# Side-chain edits in a minibinder against acyl carrier protein

The site on this acyl carrier protein, from the Bacteroidota/Chlorobiota group, sets a small hydrophobic patch among many carboxylates. A binder must cover the nonpolar surface without stripping water from charges that it leaves unpaired. All structures and binding outcomes described here were predicted by computer, and none was measured.

Target sequence: MQKEDIIERVNLFLVEEFELEEEQLVAEALLKDDLDIESLDFVDIAVIIEKEFNFQMKTEEMAKLKTLNDFYNYLDQQLNK

Starting binder sequence: SLFARVKRRLVDFANRVLDVLERRGELTSEEAEAGRRYVAELDRDPGPEAVVELQRLSARLMERFQQ

Predicted complex (target, then binder):
Amino acid sequence: MQKEDIIERVNLFLVEEFELEEEQLVAEALLKDDLDIESLDFVDIAVIIEKEFNFQMKTEEMAKLKTLNDFYNYLDQQLNK
Amino acid sequence: SLFARVKRRLVDFANRVLDVLERRGELTSEEAEAGRRYVAELDRDPGPEAVVELQRLSARLMERFQQ
């Protein structure tokens, strides 16, 4: 799966489920401080990720990610091993 | 409204977990379909009790997802 496809799918669910605007979704955006994605959201995200990508993401790994670009790169690395 | 947004998110979450558990083989197709029908019934119910029940269902589905 291409990284560009991963970014597109991630941005879609962030807009649809977390009511974010596309303009907020810049690579350097801080998941917590800029996008308001907190540990309470990690299970919701893990469910979406498993449904979209057939990949069981652990919430502990989500907690290590700082920026949106970190999240994209994490998924790219995991899905394209 | 806030209640409508909360309900929509609970419905979407429950349906996603049902789909994932079915794909994992932790629910049979019959069980997953029964779950989807129940969620749809709660989605159609305009009363506040439907939201409470969706919250309870979602908590149980979350527990199963994390096992």

The target's patch included Val43, Ala46 and Val47, with Glu17, Glu19, Asp41, Asp44, Glu50 and the basic Lys51 around it. The 67-residue binder faced this surface with its first and third helices. Each candidate carried one edit to the working design, meaning the best design up to that point, and was compared with it.

## 1. F65M

With F65M, predicted affinity fell sharply. Binder Phe65, in the third helix, had rested against target Ala46 and Val47, and the methionine candidate could not be placed reliably. A flexible thioether may be a poor substitute for a broad, rigid ring on this patch.

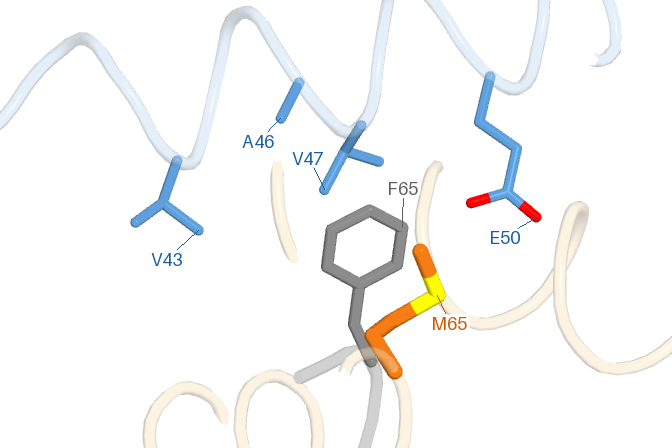
F65M is shown with the old side chain in gray, the new one in orange, and target Val43, Ala46, Val47 and Glu50 in blue. Throughout, dashed lines are the polar contacts of just the one model drawn; the text goes by what most predictions agree on, which may be fewer bonds.

## 2. V17W

V17W was predicted to destabilize the complex severely. Binder Val17, in the first helix, had touched target Val47. No dependable binding geometry emerged with tryptophan, whose indole was probably too large for the space.

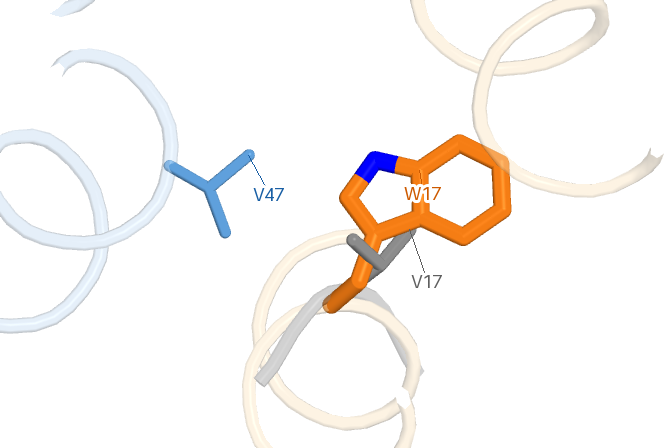
The V17W candidate is laid onto the earlier design's pose beside target Val47.

## 3. R24T

The R24T candidate was expected to be a much weaker binder. Arg24, in the binder's first helix, had formed a salt bridge with target Glu50. The new arrangement was uncertain, but threonine has neither the charge nor the reach to reproduce that pairing.

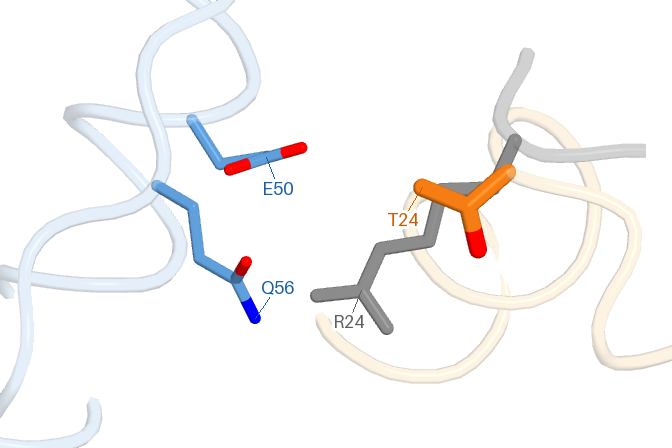
R24T is shown with target Glu50 and Gln56.

## 4. R24P

Predicted affinity also dropped steeply with R24P. The edit removed the binder's charged partner for target Glu50, and no trustworthy complex was obtained. Proline lacks a backbone amide hydrogen and may additionally have disturbed the helix.

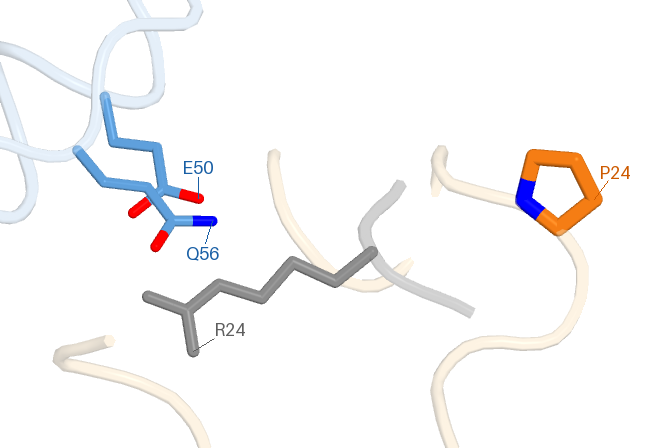
The R24P candidate is superimposed on the earlier design's pose near target Glu50 and Gln56.

## 5. R16N

R16N raised predicted affinity and entered the working design. In the binder's first helix, Arg16 had paired with target Glu17 and lain against Val47 and Ile48. Asn16 instead leaned on target Lys51 and hydrogen-bonded to it. Binder Arg9 gained a salt bridge to target Asp41 and contact with Phe18, while binder Arg5 settled against target Glu19. The shorter side chain may have let the helix seat better, outweighing the lost ion pair.

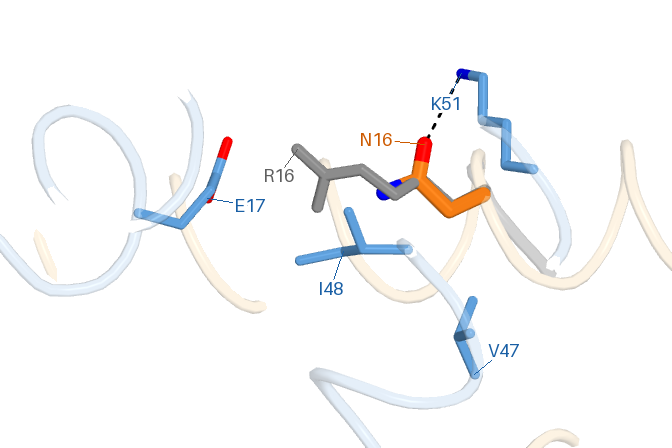
R16N is shown with target Glu17, Val47, Ile48 and Lys51.

## 6. F65Q

F65Q was predicted to destabilize the complex greatly. The binder's ring had by now covered target Val43, Ala46 and Val47. Glutamine retained only Val47 of these, while hydrogen-bonding to target Glu50 and making a backbone hydrogen bond with Gln56. Binder Arg5, Arg9 and Arg23 also lost contacts. The new polar bonds apparently could not repay these losses.

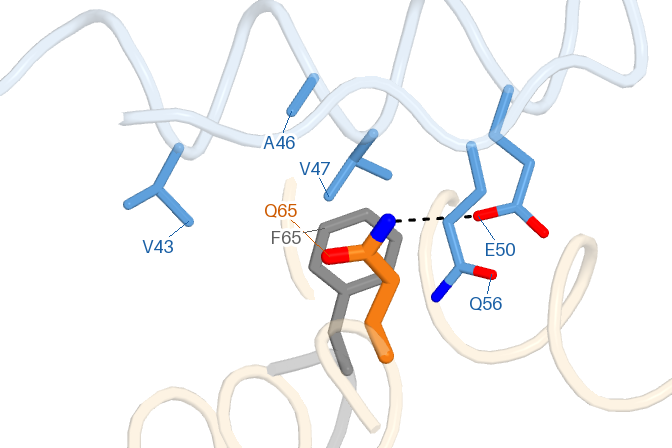
F65Q appears beside target Val43, Ala46, Val47, Glu50 and Gln56.

## 7. F13N

Predicted affinity fell with F13N. Phe13, in the binder's first helix, had spanned target Val43, Asp44 and Val47, whereas asparagine only grazed Asp44. Binder Met62 picked up contacts with target Asp44 and Val47, but seemingly did not make up for the ring.

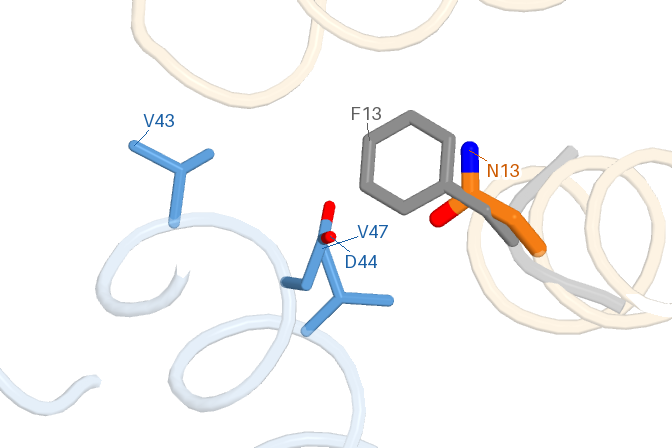
F13N is shown with target Val43, Asp44 and Val47.

## 8. V17T

The V17T candidate was expected to be a stronger binder, and the edit was carried forward with R16N. Binder Val17 had sat against target Val47, which the similarly sized but more polar threonine scarcely reached. The contacts did not explain the gain.

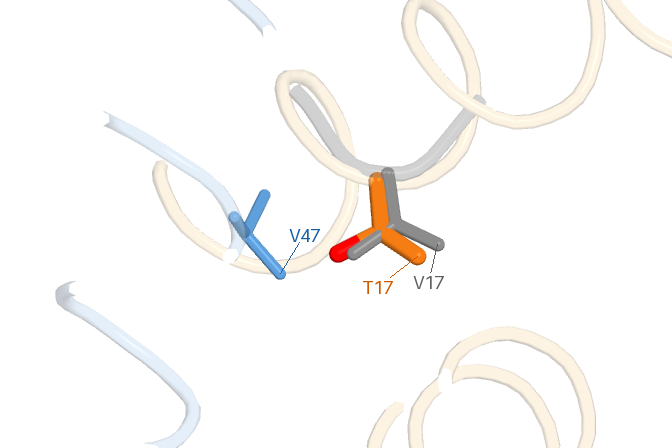
V17T appears next to target Val47.

## 9. F13V

F13V lowered predicted affinity. The binder's contact from this position with target Val43, Asp44 and Val47 shrank to a marginal touch on Asp44, although binder Met62 and Gln66 gained contacts nearby. Since both polar asparagine and nonpolar valine fell short, the size and shape of the ring probably mattered beyond hydrophobicity alone.

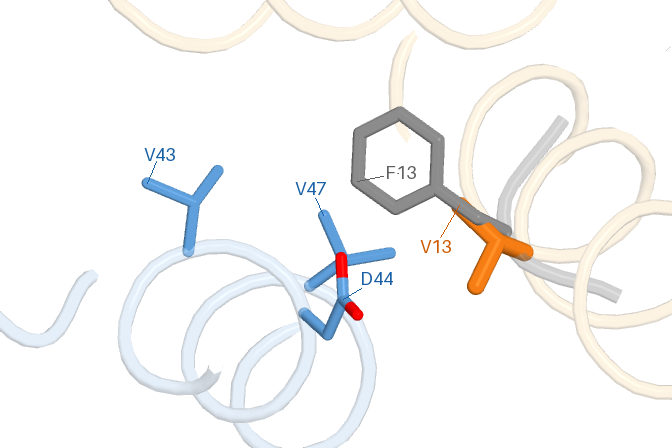
F13V is drawn with target Val43, Asp44 and Val47.

## 10. N16R

N16R, which restored the starting residue, was predicted to destabilize the complex. Binder Arg16 again formed a salt bridge with target Glu17, but binder Arg9, Asp12 and Phe65 lost their packing against target Phe18, Glu17 and Val43, respectively. This supported the idea that a long side chain here compromises the fit elsewhere.

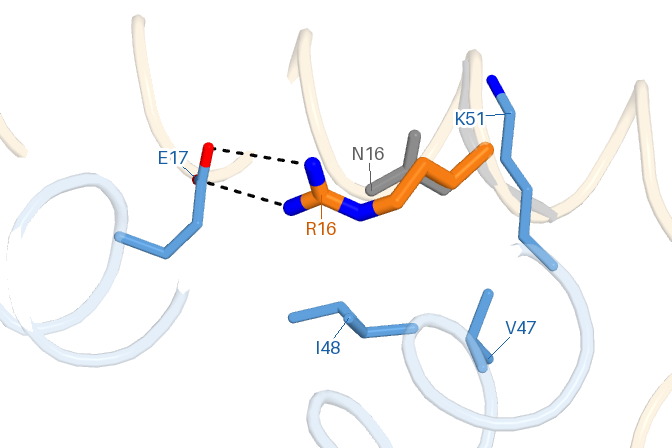
N16R is shown with target Glu17, Val47, Ile48 and Lys51.

## 11. D12G

D12G left predicted affinity essentially unchanged and was not kept. Asp12, in the binder's first helix, had touched the like-charged target Glu17, which glycine hardly contacted. Binder Arg8 gained a salt bridge to target Glu19, and binder Asp19 added packing against target Lys51. Any electrostatic benefit may have been offset by glycine's low helix propensity.

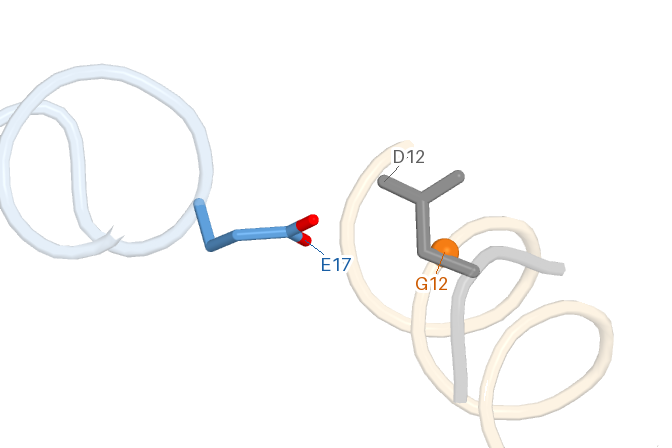
D12G appears beside target Glu17.

## 12. R44A

The R44A candidate was expected to bind about as well as the working design, which stayed as it was. This position lay in the binder's second helix, where neither arginine nor alanine made lasting contact with the target.

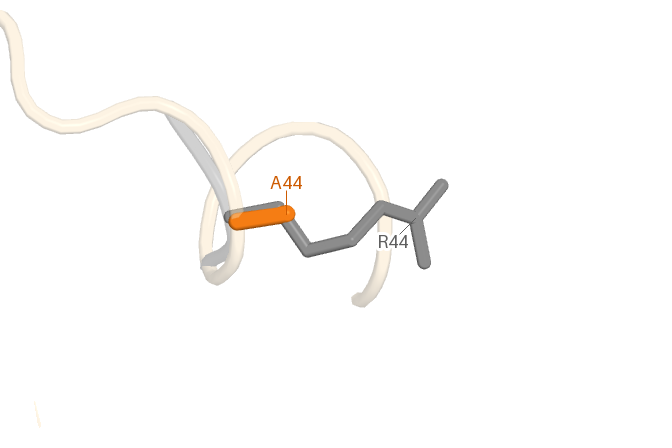
R44A is shown with no target residue near enough to draw.

## 13. R24K

With R24K, predicted affinity fell by a wide margin. Binder Lys24 still formed the salt bridge to target Glu50, so the contacts did not account for the loss. Arginine's longer reach and planar guanidinium group may provide a geometry that lysine cannot match.

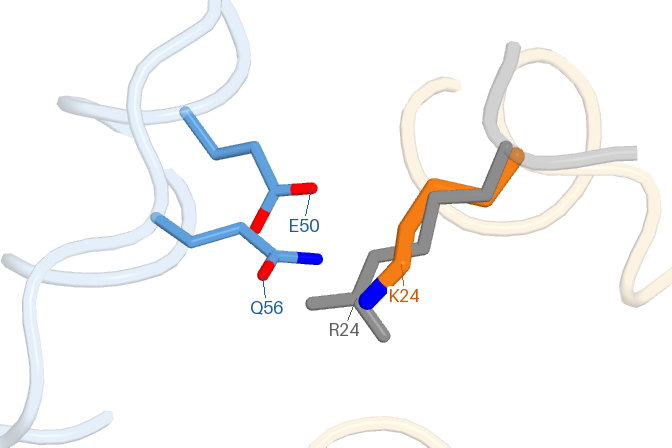
R24K is drawn with target Glu50 and Gln56.

## 14. R23A

R23A was expected to give a weaker binder. Arg23, in the binder's first helix, had hydrogen-bonded to the backbone of target Glu50 and Lys51, whereas alanine made no persistent contact. Losing those bonds probably cost more than was recovered by new packing between binder Asp19 and target Lys51.

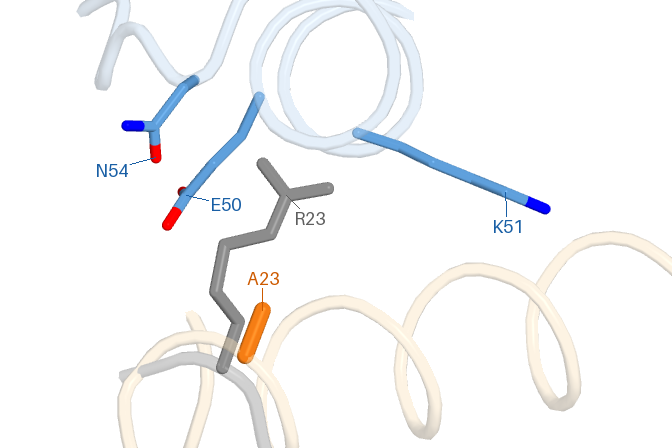
R23A is shown with target Glu50, Lys51 and Asn54.

## 15. F65Y

Predicted affinity held steady with F65Y, and phenylalanine was retained. Binder Tyr65 lost target Val43 but stayed against Ala46 and Val47, adding hydrogen bonds to the Ala46 backbone and to Glu50. Glutamine had also bonded to target Glu50, so the preserved aromatic ring was the likelier reason this edit was tolerated.

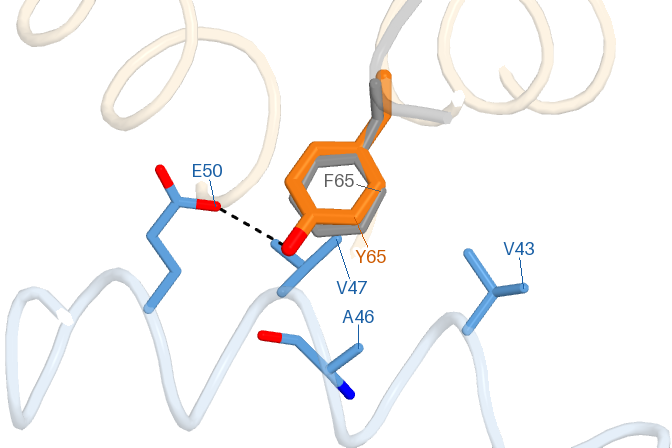
F65Y appears with target Val43, Ala46, Val47 and Glu50.

## 16. F65M

F65M, now made alongside R16N and V17T, was again predicted to destabilize the complex severely. This time the binder could be placed, and its methionine reached target Val47 but not Val43 or Ala46. The reduced coverage was consistent with a need for a broad ring.

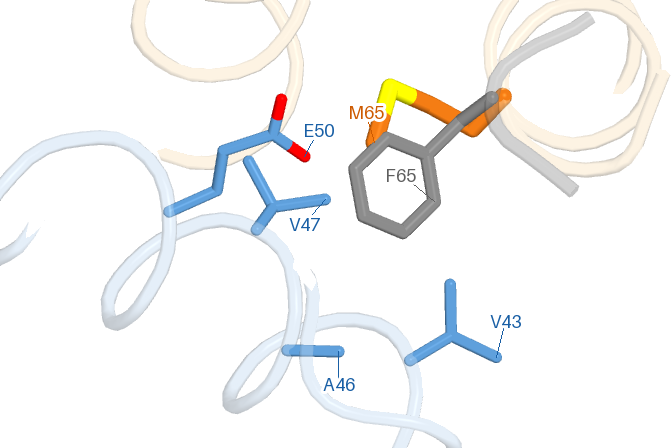
F65M is drawn with target Val43, Ala46, Val47 and Glu50.

## 17. M62R

M62R was predicted to stabilize the complex and was adopted. Met62, in the binder's third helix, had contacted target Val43. Arginine kept that contact and added a salt bridge to target Asp44, while binder Gln66 also came against Val43. An aliphatic stem with a cationic tip appeared well suited to this border between nonpolar and acidic surface.

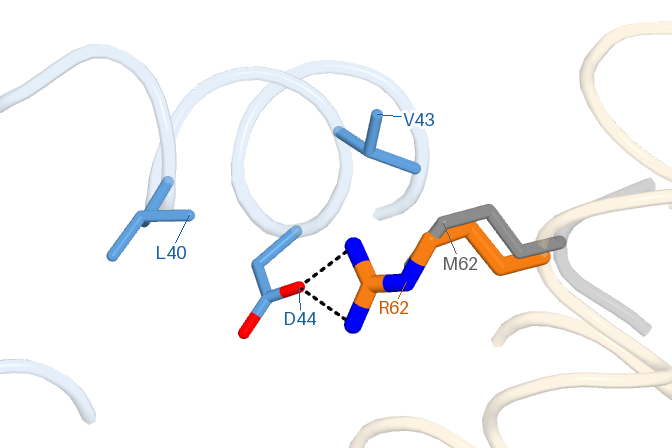
M62R is shown with target Leu40, Val43 and Asp44.

## Final design and the target's preferences

The best design overall combined R16N, V17T and M62R, and its predicted affinity was far above that of the starting binder.

Final binder sequence: SLFARVKRRLVDFANNTLDVLERRGELTSEEAEAGRRYVAELDRDPGPEAVVELQRLSARLRERFQQ

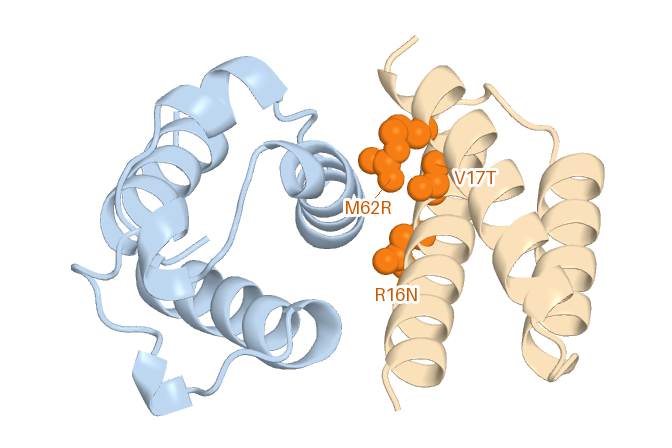
The whole final complex is shown with the target in pale blue, the binder in pale orange, and side chains that differ from the start as orange spheres.

The predictions favored aromatic rings at binder positions 13 and 65, together covering target Val43, Ala46 and Val47. Phenylalanine served at both, and tyrosine was comparable at 65. Around this core they favored binder arginines, at 24 for target Glu50, at 23 for the backbone of target Glu50 and Lys51, and at 62 for target Asp44. Binder Arg5, Arg9 and Asp19 also formed salt bridges in the model, but were never edited.

Compact polar side chains were preferred at binder positions 16 and 17, namely asparagine beside target Lys51 and threonine near target Val47. The predictions disfavored replacing either ring with the nonaromatic residues tried, placing tryptophan at 17, shortening Arg23 to alanine, or exchanging Arg24 even for lysine. They also disfavored arginine at 16 despite its salt bridge, suggesting that positive charge helps on this acidic target only where the side chain fits the rest of the interface.